Student: How does an antibody grip a surface where acidic side chains lie among exposed hydrophobic ones? That is the problem posed by this bacterial lipoyl-binding domain-containing protein.

The target sequence is: MAYITMAAMYPTMTSGKVDEFLVDIGDTIKKGMPVAEIVAEGYFTLISEYTGTIKEIYVGEGEYVEVDTPIIEIEEEEGE

The starting Fv, numbered sequentially along each chain, is: VH: EVQLQESGAELMKPGASVKISCKATGYEGEVNIMEWIKQRPGHSLEWIGEIFVDSGATYYNEKVKGKVTFTADASSNTAYMQLSSLTSEDSAVYYCARREPADLYWGQGTTLTVSS VL: DIELTQSPATLSVTPGDSVSLSCRASQSISYFLHWYQQKSHESPRLLIKYASIRESGIPSRFSGSGSGTDFTLSINSVETEDFGVYFCQQNYTQPLTFGGGTKLDIK

Here is the predicted structure of the unmutated complex.
Amino acid sequence: MAYITMAAMYPTMTSGKVDEFLVDIGDTIKKGMPVAEIVAEGYFTLISEYTGTIKEIYVGEGEYVEVDTPIIEIEEEEGE
Amino acid sequence: EVQLQESGAELMKPGASVKISCKATGYEGEVNIMEWIKQRPGHSLEWIGEIFVDSGATYYNEKVKGKVTFTADASSNTAYMQLSSLTSEDSAVYYCARREPADLYWGQGTTLTVSS
Amino acid sequence: DIELTQSPATLSVTPGDSVSLSCRASQSISYFLHWYQQKSHESPRLLIKYASIRESGIPSRFSGSGSGTDFTLSINSVETEDFGVYFCQQNYTQPLTFGGGTKLDIK
Repeated sequence: MAYITMAAMYPTMTSGKVDEFLVDIGDTIKKGMPVAEIVAEGYFTLISEYTGTIKEIYVGEGEYVEVDTPIIEIEEEEGE
Repeated sequence: EVQLQESGAELMKPGASVKISCKATGYEGEVNIMEWIKQRPGHSLEWIGEIFVDSGATYYNEKVKGKVTFTADASSNTAYMQLSSLTSEDSAVYYCARREPADLYWGQGTTLTVSS
Repeated sequence: DIELTQSPATLSVTPGDSVSLSCRASQSISYFLHWYQQKSHESPRLLIKYASIRESGIPSRFSGSGSGTDFTLSINSVETEDFGVYFCQQNYTQPLTFGGGTKLDIK
């Protein structure tokens, strides 16, 4: 299992708001694909660092989330 | 839901200056960015730049440096674009657009005609 | 600046035809490619964001694909309301740039 967390988009960021999810549970994704739009000091696109299937989404749109908090759970595709 | 209202069409002479306004109403997010885009007939859309309405921070396309100045009035949620030293190449429709990450929500456009 | 090259420049079709419009970037822009439709005397309307994500309210006959440098907008069974100009736009890096457009005409 892999987790996409609220990434720090700039060095001083402590939290961000999930403005919109671009994926849904059951979607397959590849590394580099956008998964959410984030509001902090600006607008940012959260991308996946993993290839796999979206298993669960832990937060709702409009929620403020601290940096490093898990947002999306991925059943990661094994490279072997 | 944001709505954008631009100022009306302008007919100007070469060498003049003009100021186009864009007023936003409706729900606002935490970040208030206004984009400006030029559309000439037969040409690609051209990004002019953007202004952060609340802070006044501006970012210009290098191609319009010295031609364009952005300002804003945060209290009225209105962005302005001033074009100077007008030539016939400035005749175009000018759009403001609210940026919400990838999405642009466009105003109705302001037609500028520069004729001698 | 990132150049977006659209092809064809004009595409003439009969309603009911299926079409594909191409947009190629001069360098990789990942998934940061968006498609707009502009009808005569109207402002542009967003159709597809991030290469393949249909904007809310856009008919399912519109779809997008691609990543990196090669992107495609597909319209399955063109309707009379679909005629107009289609632009691609990238926001991978400033300046934001647009393709030259593909005009979709009725045959």

Tutor: All structures and outcomes here are computed, so experiments could tell a different story. At the start, VH Glu30 forms a salt bridge with target Lys17 and a hydrogen bond with Tyr64, while VH Val31 and Pro101 rest against target Tyr43. VL Tyr50 lies across target Leu22, Pro34, Glu37 and Thr45, hydrogen bonding to the last two. Each variant is compared with the parent, the best design so far.

Student: Could VL E55L/Y92N strengthen predicted binding?

Tutor: Yes, binding is predicted to improve, and this becomes the parent. Neither position, in CDR-L2 and CDR-L3 respectively, touches the target steadily before or after. Shedding a negative charge may suit an acidic partner, but the contacts offer no explanation.

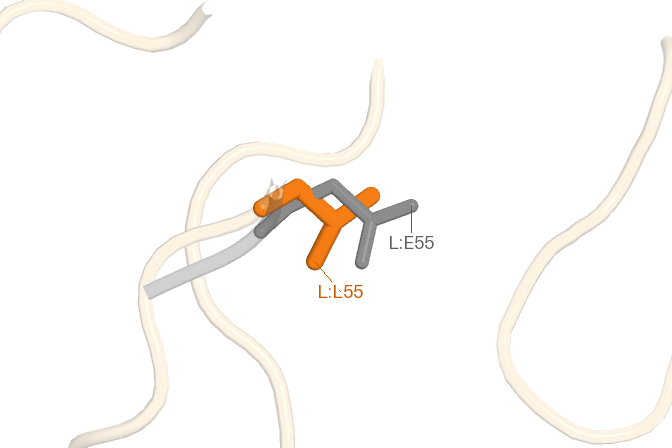
VL E55L has no target residue close enough to draw; close-ups show old side chains in gray, new ones in orange and target residues in blue. In every panel, a dashed line is a polar contact in that particular model; a bond that most other predictions lack is treated as absent in the text.

Student: How would a binder carrying VH R99Q fare?

Tutor: It is predicted to do far worse than the parent. Arg99 in CDR-H3 packs against target Tyr43, and with glutamine the complex has no reliable predicted arrangement. Arginine may support this version of the loop.

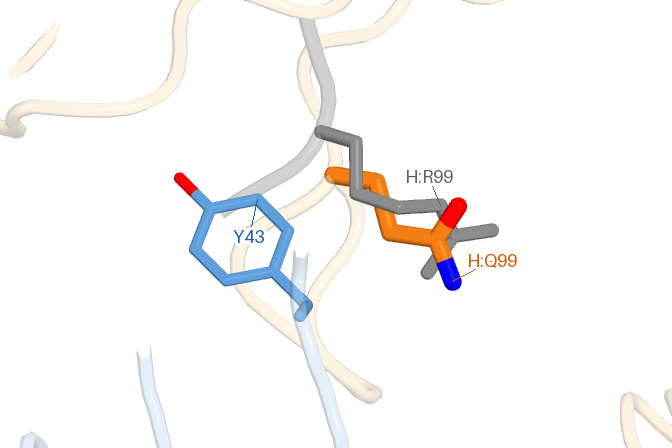
VH R99Q is shown with target Tyr43.

Student: Does VL F32I/I53Q give the target a stronger partner?

Tutor: No, a much weaker one is predicted. Phe32 in CDR-L1 covers target Thr45, and Ile53 in CDR-L2 meets Leu22. The variant cannot be placed with confidence. Losing a flat ring or putting an amide against leucine could each be responsible.

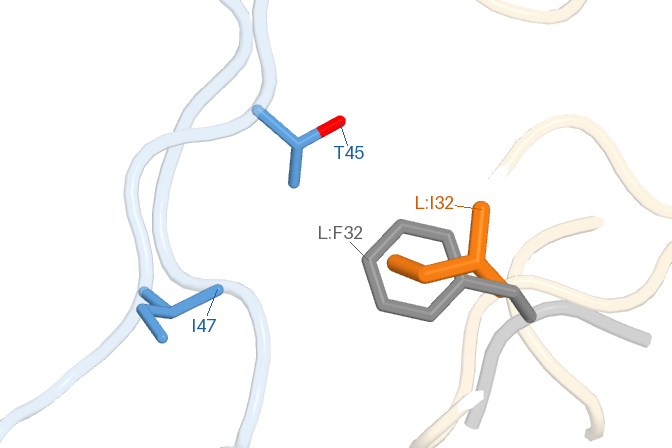
VL F32I is shown with target Thr45 and Ile47.

Student: Quick check on VH A102V: gain, loss or wash?

Tutor: A predicted gain, which is carried forward. Alanine and valine both just graze target Glu37. The branched side chain might steady CDR-H3, though no new contact accounts for the result.

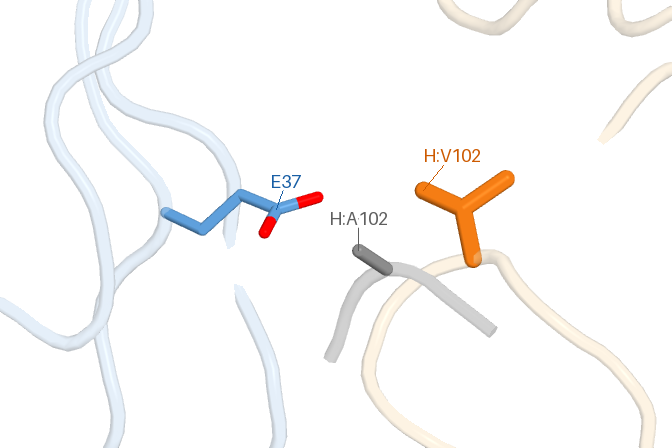
VH A102V is shown with target Glu37, the old binder laid onto the new pose.

Student: What is the expected outcome of VH L104Q?

Tutor: Much diminished binding is expected. Neither side chain at this CDR-H3 position holds on to the target. VH Glu100 actually gains packing against target Tyr43, so the contacts leave the loss unexplained.

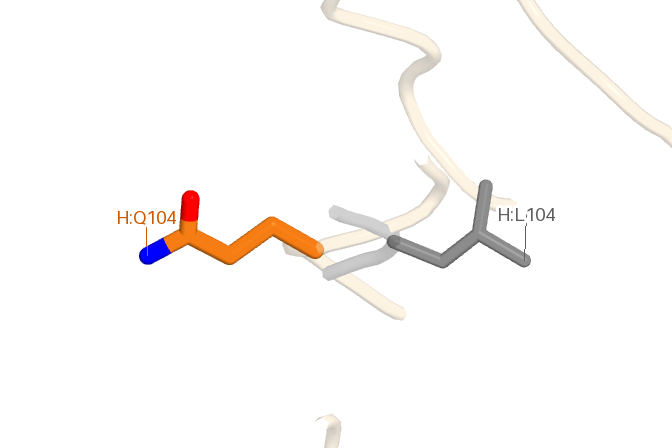
VH L104Q is shown with the old binder laid onto the new pose and no target residue within drawing range.

Student: Could VH F52N/E100G with VL K49R boost modelled binding?

Tutor: No, binding is predicted to fall sharply. The parent's framework VL Lys49 bridges target Glu20 and Glu37, whereas arginine keeps only Glu20, and VH Arg99 picks up Glu37. VH positions 52 and 100 still only brush the target, but VH Ile33 loses target Tyr43, and VH Pro101 loses both Tyr43 and Glu37. Glycine may loosen the loop, though no mutation is isolated.

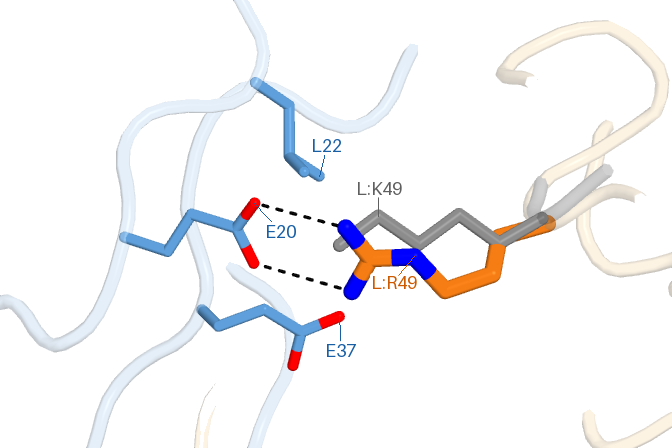
VL K49R is shown with target Glu20, Leu22 and Glu37.

Student: Were the binder to carry VH R99Y, how would it do?

Tutor: Far worse, by the predictions. Arg99 only skims target Tyr43 in this parent, yet tyrosine leaves the binding mode uncertain. As with glutamine, I suspect an effect on the loop itself.

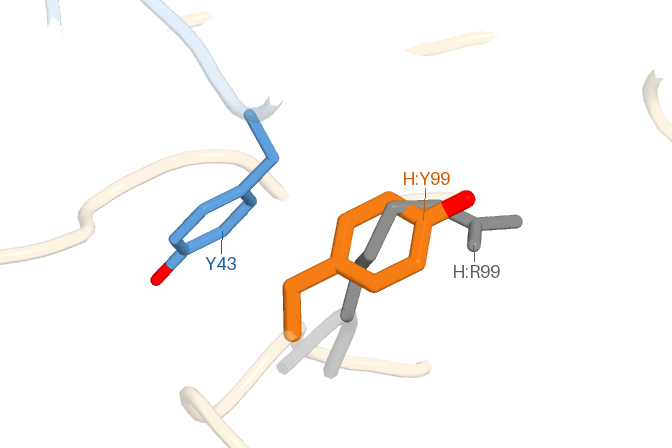
VH R99Y is shown with target Tyr43, the variant laid onto the earlier pose.

Student: Would VL Y31N/Y50W/I53N make a stronger partner?

Tutor: No, a far weaker one is expected, with no dependable pose. Tyr31 in CDR-L1 normally covers target Gly32, Met33 and Pro34, and asparagines there and at 53 offer less nonpolar surface. Tryptophan at 50 is bulkier and lacks tyrosine's hydroxyl. Any of these could matter.

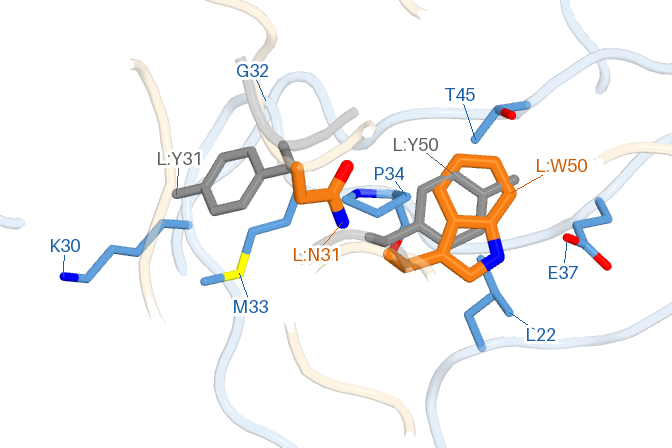
VL Y50W/Y31N is laid onto the earlier pose with target residues including Leu22, Met33, Pro34, Glu37 and Thr45.

Student: Is VH E30F/R99K with VL Y50F a gain, loss or wash?

Tutor: A large predicted loss, without a trustworthy structure. Phenylalanine at VH 30 cannot reproduce the bonds to target Lys17 and Tyr64, and at VL 50 it has no hydroxyl for target Glu37 and Thr45. Lysine preserves the charge at VH 99, so this variant says little about that position alone.

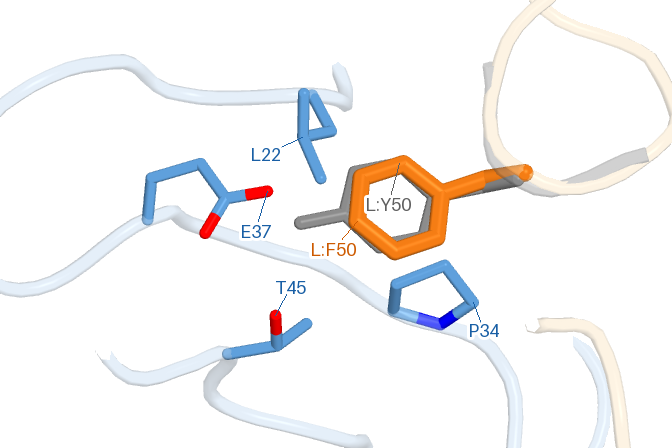
VL Y50F is shown with target Leu22, Pro34, Glu37 and Thr45.

Student: What should we expect from VH V31Y/E100W/P101L?

Tutor: Far weaker predicted binding, despite broader contact. Val31 in CDR-H1 touches target Gly42 and Tyr43, while tyrosine spans Val39 through Tyr43 and hydrogen bonds to the backbone. Trp100 and Leu101 both reach target Asp19. Crowding that carboxylate or losing proline's rigidity might outweigh the added packing.

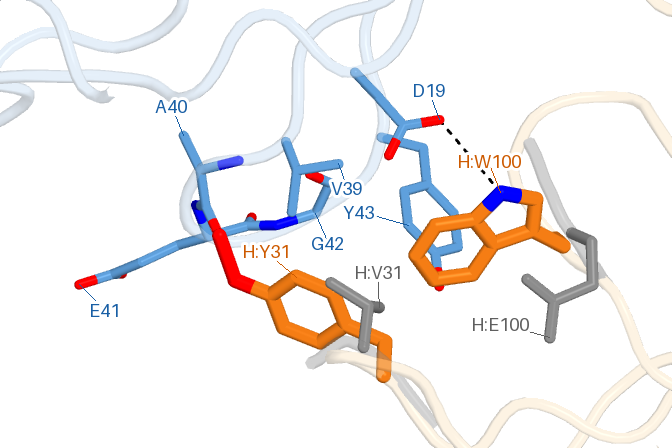
VH V31Y/E100W is shown with target Asp19 and Val39 through Tyr43.

Student: Could VH R99Q with VL T93Q improve computed binding?

Tutor: No, a steep drop is predicted. Gln99 packs against target Tyr43, which arginine only skims, and VL 93 in CDR-L3 makes no lasting contact either way. Nothing at the interface explains the drop.

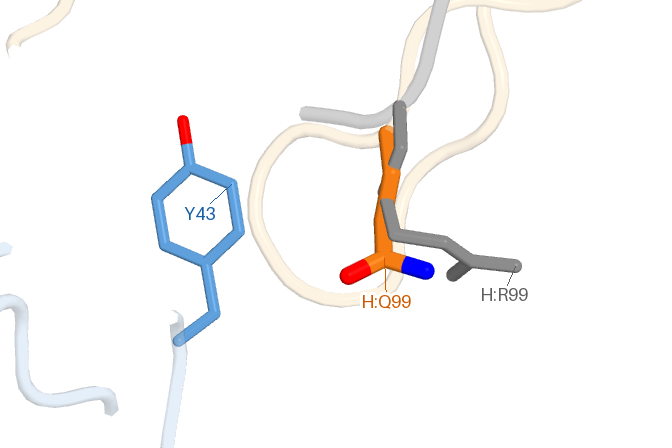
VH R99Q is shown beside target Tyr43.

Student: How would VH A57L/R99Q/D103L compare with the parent?

Tutor: It is expected to do better, and it becomes the new parent. Positions 57 in CDR-H2 and 103 in CDR-H3 remain without steady target contact, and 99 still skims Tyr43. VH Val31 gains target Glu41, and VH Glu100 packs on Tyr43, though close to the like-charged Asp19. Perhaps Arg99 and Asp103 balance each other, so removing both is tolerated, but Leu57 could also contribute.

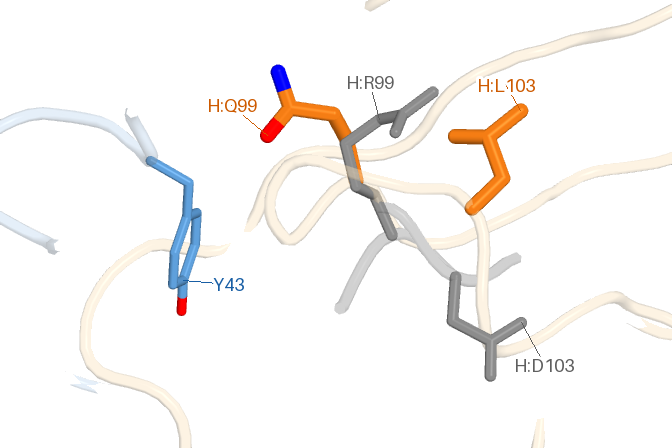
VH R99Q/D103L is shown with target Tyr43.

Student: Does VH L104Q make a stronger partner from this parent?

Tutor: Yes, a stronger one is predicted, and we keep it. Position 104 still has no steady contact, but VH Pro101 gains target Phe44, and VH Glu100 no longer sits close to Asp19. The same mutation hurt earlier, so its effect seems to depend on the surrounding residues, perhaps through loop shape.

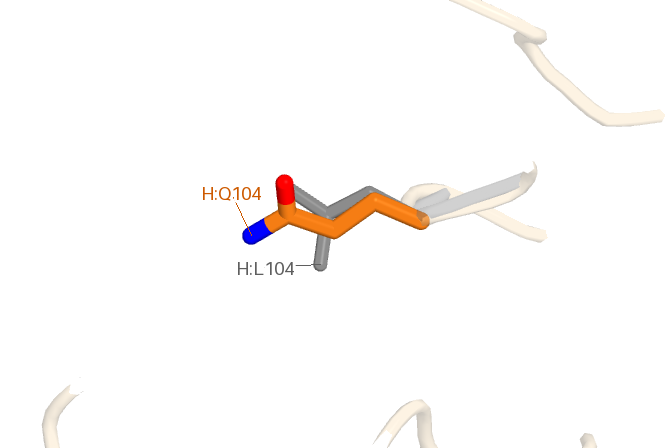
VH L104Q is shown with no target residue near enough to draw.

Student: And VH E100Y with VL F32Y: gain, loss or wash?

Tutor: A heavy predicted loss, with no convincing pose. VH Glu100 packs against target Tyr43, and VL Phe32 against Thr45 and Ile47. A bulky ring may not fit the former site, or a hydroxyl the latter.

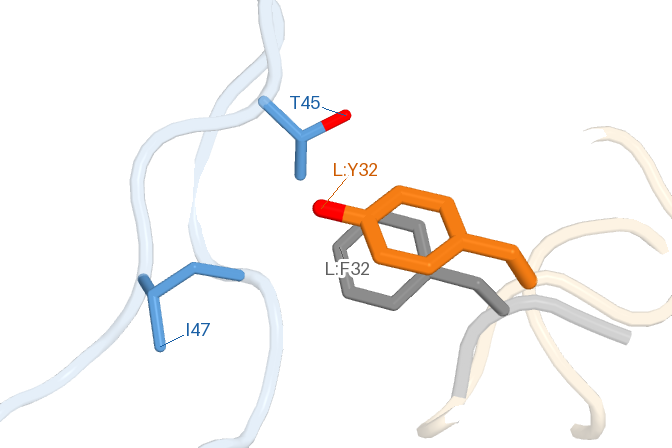
VL F32Y is shown with target Thr45 and Ile47.

Student: What is the likely result of VL Y31P?

Tutor: Greatly diminished binding is predicted. Proline retains target Pro34 and reaches Ile47, but gives up Gly32 and Met33. It presumably covers that loop less well than an aromatic ring, and may also bend CDR-L1.

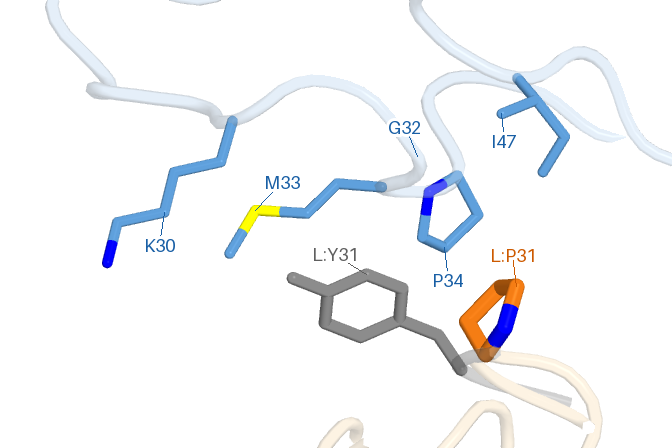
VL Y31P is shown with target Lys30, Gly32, Met33, Pro34 and Ile47.

Student: Which design comes out best overall?

Tutor: The one carrying VH A57L/R99Q/A102V/D103L/L104Q and VL E55L/Y92N. It has a confidently modelled interface and is predicted to bind far better than the start.

Its sequence is: VH: EVQLQESGAELMKPGASVKISCKATGYEGEVNIMEWIKQRPGHSLEWIGEIFVDSGLTYYNEKVKGKVTFTADASSNTAYMQLSSLTSEDSAVYYCARQEPVLQYWGQGTTLTVSS VL: DIELTQSPATLSVTPGDSVSLSCRASQSISYFLHWYQQKSHESPRLLIKYASIRLSGIPSRFSGSGSGTDFTLSINSVETEDFGVYFCQQNNTQPLTFGGGTKLDIK

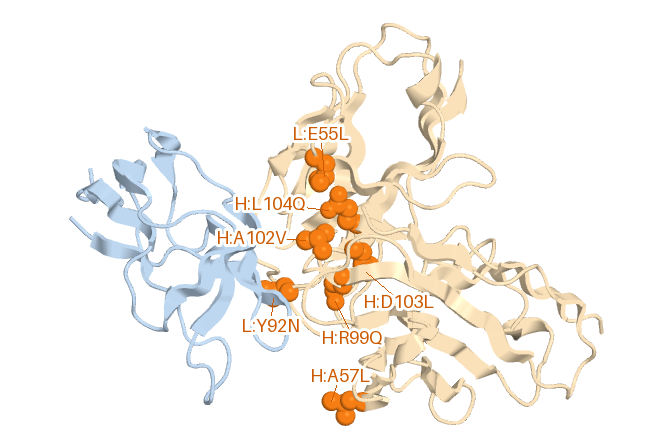
The final complex shows the target in pale blue, the binder in pale orange and the mutated side chains as orange spheres.

Student: So what does this target want from a binder?

Tutor: The predictions favor an acid at VH 30 for target Lys17 and Tyr64, and compact nonpolar residues at VH 31, 33 and 101 around Tyr43, which VH Glu100 also touches. On VL, they favor aromatic rings at 31 and 32 for the Gly32 to Pro34 loop, Thr45 and Ile47. They also favor Lys49 for Glu20 and Glu37, Tyr50 for packing and hydrogen bonds, and Ile53 against Leu22. Most of these preferences are inferred from contacts and grouped mutations.

They disfavor proline at VL 31, bulky replacements crowded around target Tyr43, and changing VH Arg99 on its own. The predicted gains come from positions with little or no direct contact, so keep the anchoring residues, vary their surroundings, and judge each CDR-H3 mutation alongside its neighbors.